Student: The target is a small secreted protein from the leotiomyceta fungi, or possibly one domain of it.

Its sequence is: MQYSTILAILATATSSLAAPLASAQPTWTIQDFQRTCATDGTSCNYSYAINTNDGSAATKCTYTVTGTSADPAARKAYQDVSCGNYRIGSTWSGQFGADHGFQTLSVVNGAKIVYPAYTDAQLASGGVVKPDQSYEAQPWP

The starting design, an 82-residue minibinder, is: GSLNFNVEEEIKILKSYSFPNQVGYAIMLYRAAKVYGIIPPLELARELYEEIREEYPEKAKRIDELIEKVDKEIEKLKREQQ

Computed backbone of the complex, before any changes:
């Protein structure tokens, strides 16, 4: 089995099991996800919006994560970043090899959480990720 | 195979994160395993969930639901690979 294809599939992995006709959980969409990093590894700027798909306006999130060339911002875990009513965390994983790295966010409000994920390859250009990625929100806490 | 996880090191990394990040770190193993039809990441995900459950016993019901999904996927894959 070739693991080099994990990158593309993880970026679009919204895979829910087939649900009953009535879904028990709402779907949140992460819109216009963009991570732009300094080439020396010292900073990454994030821009995206969180859409709960319930008719309310999407919440815009912008923030900066800092790092060093030895401990780059793109690979740095962070937590408790505030974005409107949400708290944002993130981890980077090299579990499938450092050349197949990916970032998994935790996006939580007072009731629900989603775990958006983006591969290093998907984010390398610094461009806006398209299409937008959607996830079933899960109960929180 | 080429997926040889160091479970003890993965647990050390996991324990450095807050609870929401711990779940995020583990859930991607489940997602990847479903897509590629492979069992070793599911086994690691299960180990990580057990560690989360031990550290946060007040959240055990929620973690047990995640473990159940992992166990069902392992059973499904074993049947398909008979």
């Amino acid at each position: 089995m070739q693991y080099s294809t994990i990158l593309a599939i993880l970026a679009t992995a919204t895979s829910s099991l087939a649900a009953p006709l009535a879904s028990a959980q709402p779907t949140w969409t992460i819109q216009d996800f963009q991570r732009t990093c300094a080439t020396d590894g010292t900073s990454c700027n994030y821009s995206y919006a969180i859409n709960t798909n319930d008719g309310s306006a999407a919440t815009k999130c912008t923030y900066t994560v800092t790092g060093t060339s030895a401990d780059p911002a793109a690979r740095k875990a962070y937590q408790d970043v505030s974005c409107g009513n949400y708290r944002i965390g993130s981890t980077w994983s090299g579990q499938f090899g450092a050349d197949h790295g990916f970032q998994t966010l935790s996006v939580v409000n007072g009731a629900k959480i989603v775990y958006p994920a983006y591969t290093d390859a998907q984010l390398a250009s610094g461009g806006v990720v398209k299409p937008d990625q959607s996830y079933e929100a899960q109960p929180w806490p | 195979g080429s997926l040889n996880f160091n479970v003890e090191e993965e647990i050390k990394i996991l324990k450095s994160y807050s609870f929401p990040n711990q779940v995020g770190y583990a859930i991607m193993l489940y997602r990847a395993a479903k897509v590629y039809g492979i069992i070793p990441p599911l086994e690691l995900a299960r180990e990580l969930y057990e560690e989360i459950r031990e550290e946060y016993p007040e959240k055990a019901k929620r973690i047990d639901e995640l473990i159940e999904k992992v166990d069902k996927e392992i059973e499904k894959l074993k049947r398909e690979q008979q």

What is the site like?

Tutor: It spans target strands carrying T91, F102 and T104, the N-terminal region, and loops bearing the aromatic F96, Y115 and W140. The binder meets it mainly through helix 2. All structures and binding outcomes here are computed, with no measurements behind them. Each step edits the working design, meaning the best so far.

Student: How does predicted affinity change with F19W+L44I?

Tutor: Predicted affinity falls sharply. Binder F19, in helix 2, rests against target W140, while L44 in helix 3 only grazes target Q95. The variant has no reliable placement, so contacts cannot explain the loss, and neither edit can be singled out.

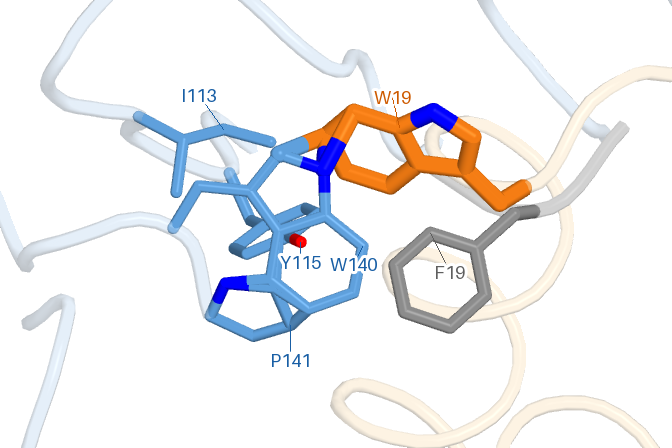
F19W near target Y115, W140 and P141, with the old side chain gray, the new one orange and target residues blue. Dashes in these pictures mark polar contacts in a single prediction; the text follows the consensus of the predictions, so the two can differ.

Student: Does the R31Y variant bind more tightly than the working design?

Tutor: No, it is predicted to bind far less tightly. Binder R31, in helix 2, lies along target Y115 and hydrogen-bonds to its backbone. Tyrosine instead meets target F102 and A117, and the binder shifts. Arginine's long reach and hydrogen-bond donors probably help hold the helix in position.

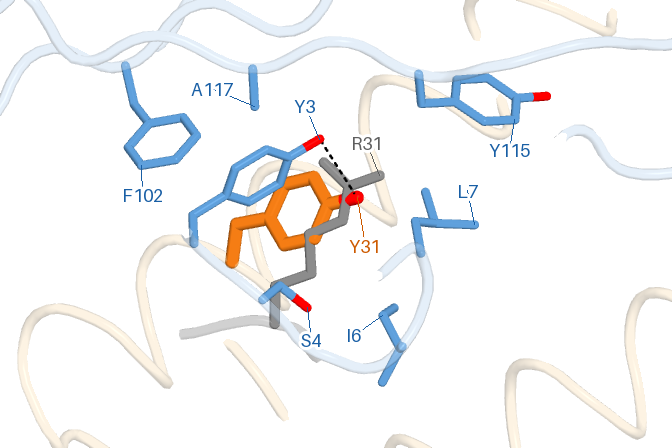
R31Y with target F102, Y115 and A117.

Student: Would you expect Y17H+L44F to destabilise the complex?

Tutor: Yes, the complex is likely to be greatly destabilised. Binder loop residue Y17 contacts target A77 and T91, and the variant cannot be placed with confidence. The smaller, more polar histidine may cover that patch poorly, or phenylalanine may crowd binder helix 3.

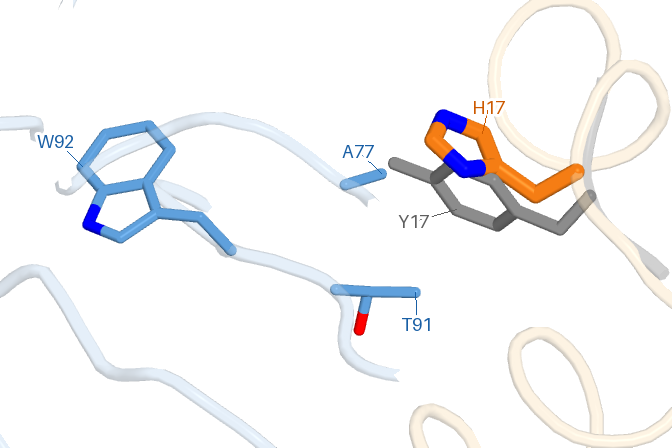
Y17H, with the variant laid onto the earlier design's pose, beside target A77, T91 and W92.

Student: Rate K34W as positive, negative or null for affinity.

Tutor: Strongly negative, by prediction. Binder K34 in helix 2 makes no lasting target contact, yet with tryptophan there the binding arrangement becomes uncertain. The contacts do not explain this, but a residue without contacts evidently need not tolerate a bulky replacement.

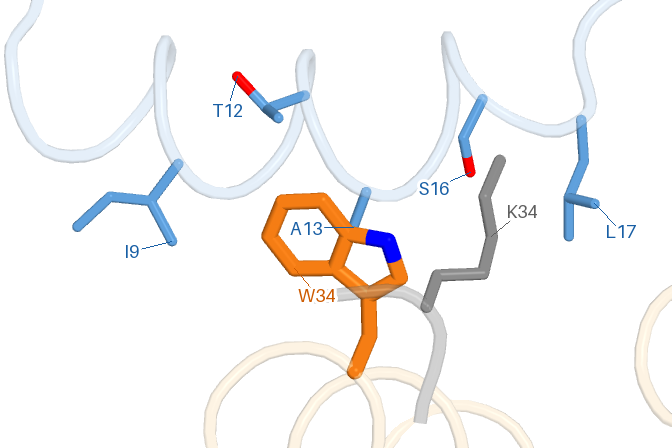
K34W near target I9, T12, A13 and S16.

Student: Describe the change in predicted affinity from Y25L+R62S.

Tutor: Predicted affinity drops steeply. Binder Y25, in helix 2, lies against target S93 and Q95. Binder R62, in helix 4, touches target P141 and hydrogen-bonds to its backbone. Shorter side chains could forfeit both sets of contacts, though there is no dependable pose to confirm it.

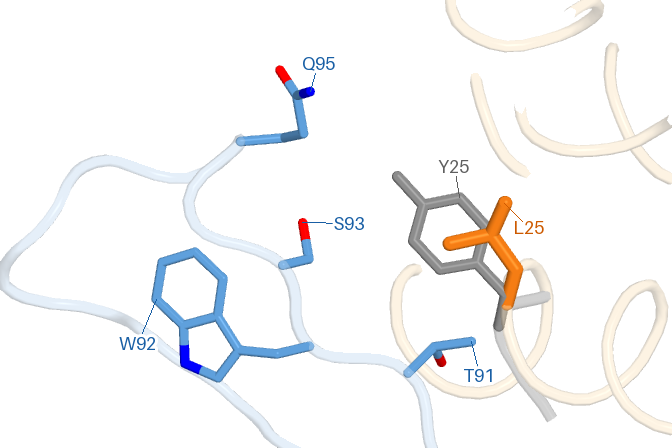
Y25L with target T91, W92, S93 and Q95.

Student: Does F19R give tighter binding than the working design?

Tutor: No, modelled binding is much weaker. Arginine still contacts target W140, and binder Y36 and I38 gain contact with target F96. However, the hydrogen bonds from binder S18 to target Q79 and from binder R31 to target Y115 disappear, and binder Y25 leaves target Q95. Phenylalanine may seat the helix in a way that a flexible, charged side chain cannot.

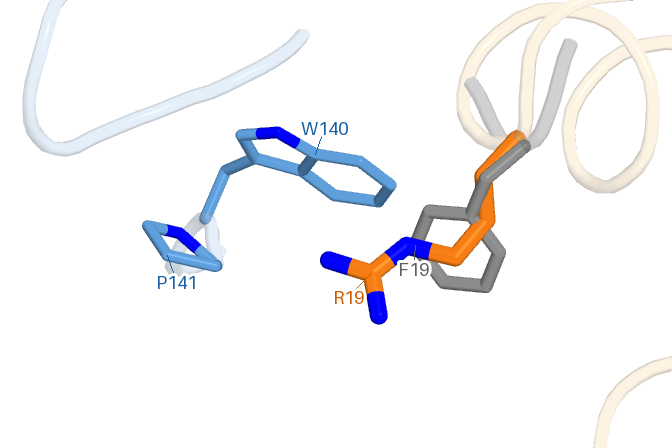
F19R beside target W140 and P141.

Student: Would you expect Y36M to destabilise the complex?

Tutor: No, the complex is predicted to be stabilised, and Y36M enters the working design. Binder Y36, in helix 2, contacts target T5, I6 and I9, with hydrogen bonds to the backbone of the first two. Methionine trades these for packing against target Y3 and F96. A flexible, nonpolar chain may fit those aromatic rings well enough to outweigh the lost hydrogen bonds.

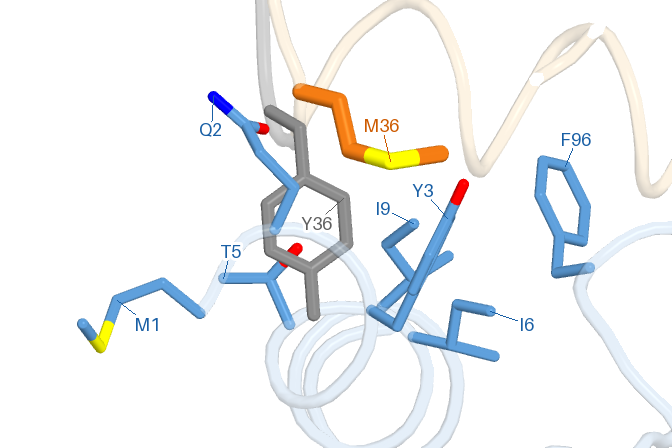
Y36M among target Y3, T5, I6, I9 and F96.

Student: Is F5K+M28L positive, negative or null for affinity?

Tutor: Most likely strongly negative, with no trustworthy pose predicted. Binder loop residue F5 touches target Q95, while M28 in helix 2 reaches a largely nonpolar patch around target F102, T104 and A117. Branched leucine may fit there less well than methionine, but replacing the loop's ring with a charge could matter too.

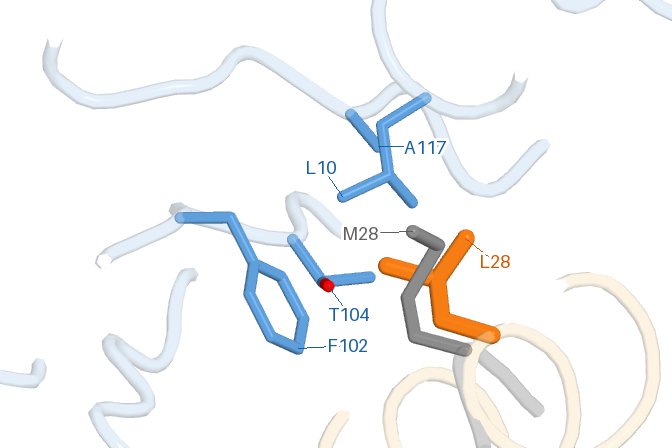
M28L with target L10, F102, T104 and A117.

Student: What happens to predicted affinity with N21R?

Tutor: Predicted affinity falls a long way. Binder N21, in helix 2, sits against target G89 and T91, hydrogen-bonding to target S106 and the backbone of Y78 and S90. Arginine meets target W140 instead, and the binder moves, losing its contacts from G1 and L3 to target Y3. Arginine is probably too long for a polar niche that suits a compact amide.

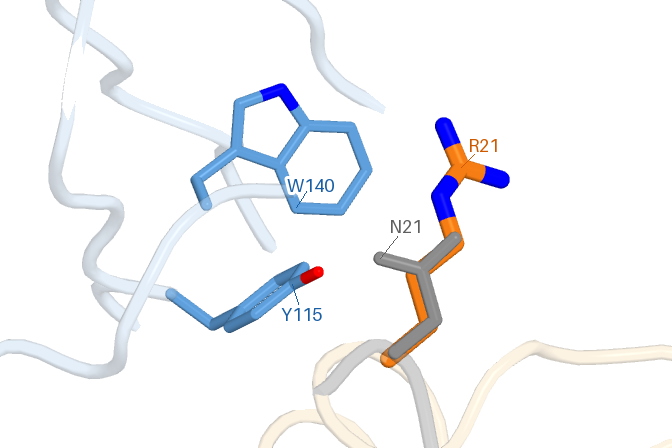
N21R, with the old binder laid onto the new pose, near target Y115 and W140.

Student: Does the P20S+I27M variant bind more tightly than the working design?

Tutor: No, far less tightly, according to the prediction. In binder helix 2, P20 contacts target W140 and I27 contacts target Y115. The variant adopts a different pose, with serine hydrogen-bonded to the backbone of target L17 and methionine against target Q138. The original pair may position the helix against the two rings, but their separate roles remain unresolved.

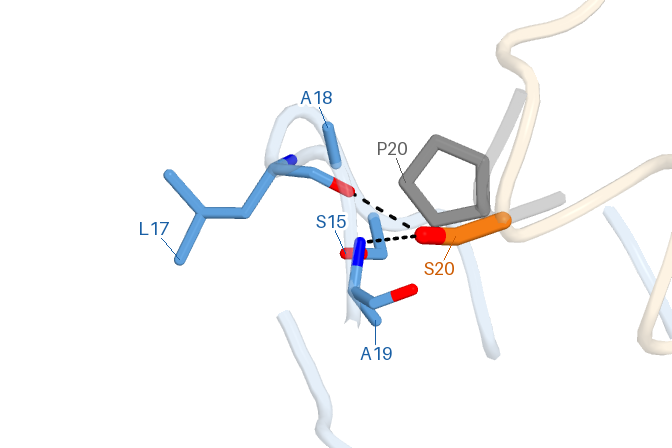
P20S, with the old binder laid onto the new pose, near target S15, L17, A18 and A19.

Student: Would L29F be expected to destabilise the complex?

Tutor: Yes, a large destabilisation is expected. Both side chains at this helix 2 position contact target Q95 and F96. Packing against target Q95 is lost by binder Y25 and gained by binder E10. The larger ring may disturb binder Y25, though such modest changes hardly explain so large a loss.

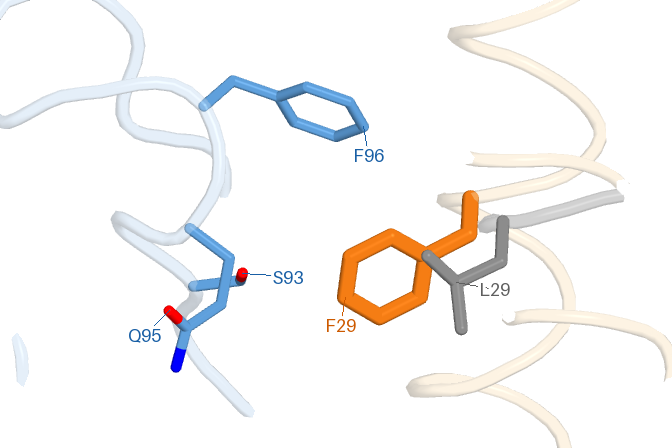
L29F beside target S93, Q95 and F96.

Student: Rate K59I+R62Y as positive, negative or null for affinity.

Tutor: Positive, by prediction, so both edits join Y36M in the working design. Beforehand, binder loop residue K59 only brushes target P141, and R62 by now only skims target P139 and P141. Isoleucine settles against target P141 and tyrosine against target Q138. Binder V23 also gains contact with target W140, although binder S18 loses its hydrogen bond to target Q79 and binder G1 and L3 leave target Y3. Uncharged packing surfaces may suit the target's proline-rich tail, but neither edit earns the credit alone.

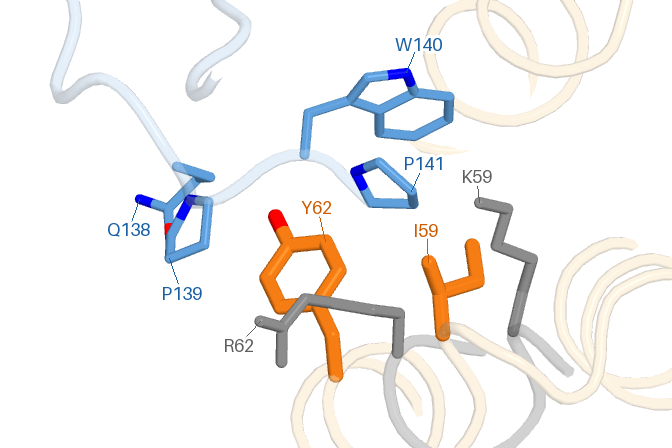
K59I+R62Y with target Q138, P139, W140 and P141.

Student: Describe the change in predicted affinity from G24D+I59L.

Tutor: Predicted affinity falls heavily, and no clear pose emerges. Binder G24, in helix 2, lies just within reach of target T104 and Y115, so aspartate may force bulk and charge into a tight space. Leucine might also spoil the fit of binder position 59 against target P141.

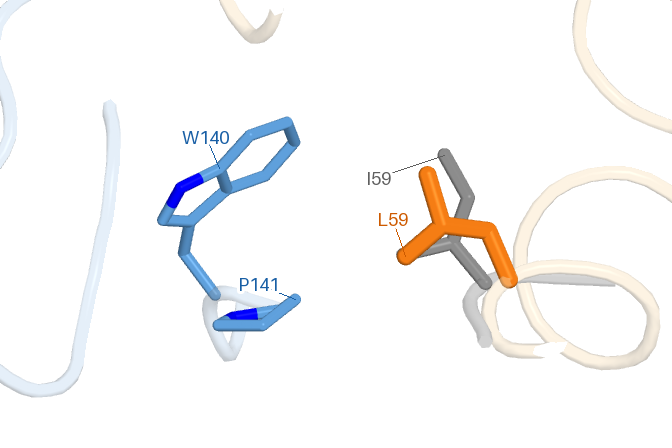
I59L, with the variant laid onto the earlier design's pose, beside target W140 and P141.

Student: Does Y25R+R31L bind more tightly than the working design?

Tutor: No, computed binding is far weaker. Binder Y25 now hydrogen-bonds to target Q95 as well as touching it and S93. Binder R31 contacts target Y115 and Y135 and keeps its bond to the Y115 backbone. The variant's placement is uncertain, but leucine's side chain cannot make that bond, and arginine lacks tyrosine's ring. Either could contribute.

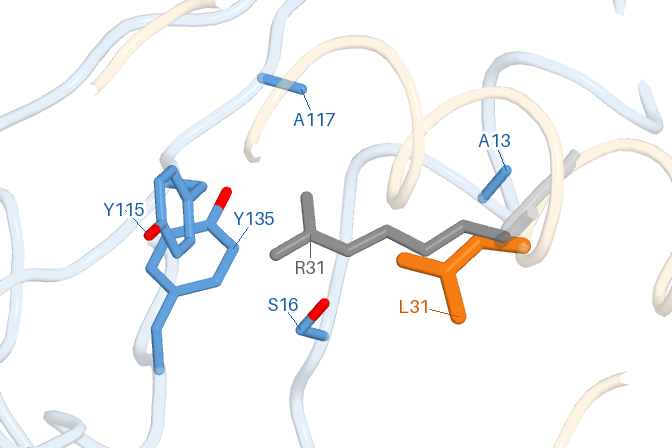
R31L, with the variant laid onto the earlier design's pose, near target Y115, A117 and Y135.

Student: Would you expect Y25F to destabilise the complex?

Tutor: Yes, severe destabilisation is predicted. Phenylalanine keeps the ring and removes only the hydroxyl. That points to the hydrogen bond from binder Y25 to target Q95 as important, although the variant offers no reliable pose in which to check this.

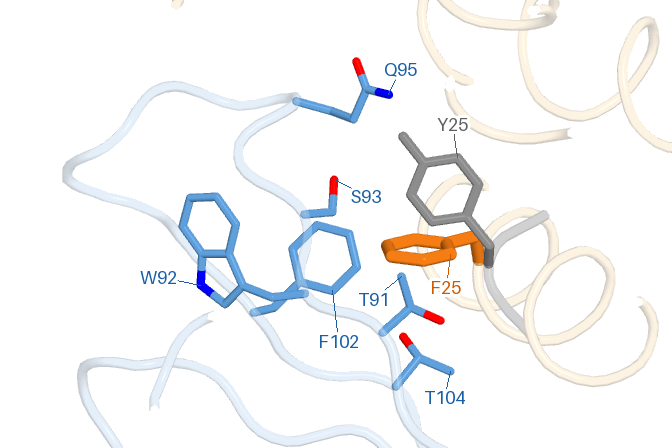
Y25F with target T91, S93, Q95 and F102.

Student: Is R31G+A32L positive, negative or null for affinity?

Tutor: The prediction is strongly negative, and the binder sits differently. Glycine makes no stable contact where arginine holds target Y115 and Y135. Binder A32, in helix 2, touches target F96, while leucine reaches F102 as well. Losing arginine, loosening the helix with glycine and adding bulk next door are all plausible causes.

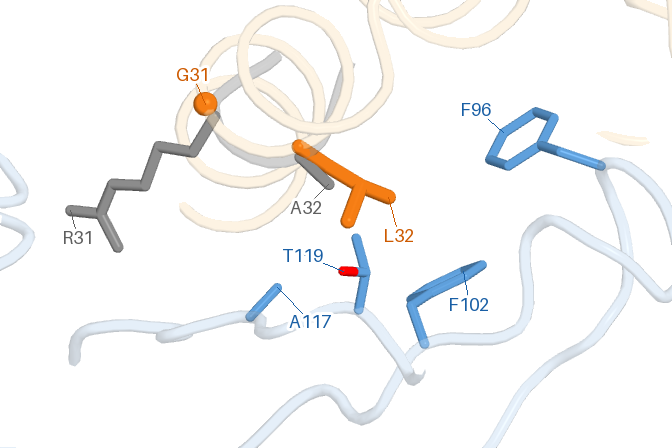
R31G+A32L, with the old binder laid onto the new pose, near target F96, F102 and A117.

Student: Which design is best overall?

Tutor: The one carrying Y36M+K59I+R62Y. It is predicted to be far better than the start, and its interface is modelled with confidence.

Its sequence is: GSLNFNVEEEIKILKSYSFPNQVGYAIMLYRAAKVMGIIPPLELARELYEEIREEYPEIAKYIDELIEKVDKEIEKLKREQQ

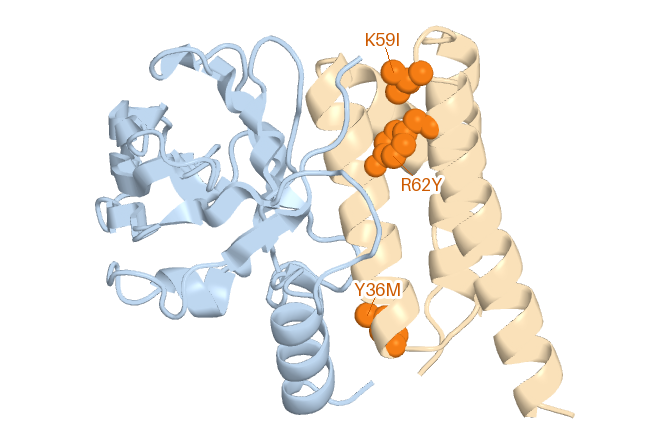
The whole final complex, with the target pale blue, the binder pale orange and the side chains changed by Y36M+K59I+R62Y as orange spheres.

Student: So what does this target want from a binder?

Tutor: The predictions favor a helix with precisely placed polar groups. On the binder, that means a small amide at 21 for target Y78, S90 and S106, tyrosine with its hydroxyl at 25 for target Q95, and arginine at 31 for target Y115. A single edit at each costs a great deal of predicted affinity.

Around these, they favor nonpolar side chains of fitting size: binder F19 against target W140, and binder L29 and M36 against target F96. Binder I59 and Y62 are favored as a pair along the target's tail. Binder Y17, P20, G24, I27, M28 and A32 seem worth keeping, though that evidence comes only from paired edits.

They disfavor arginine at binder positions 19 and 21, aromatic bulk at 29, 31 and 34, and removal of the hydroxyl at 25. The predicted gains come from reshaping the packing at the edges of the interface while leaving its central hydrogen bonds intact.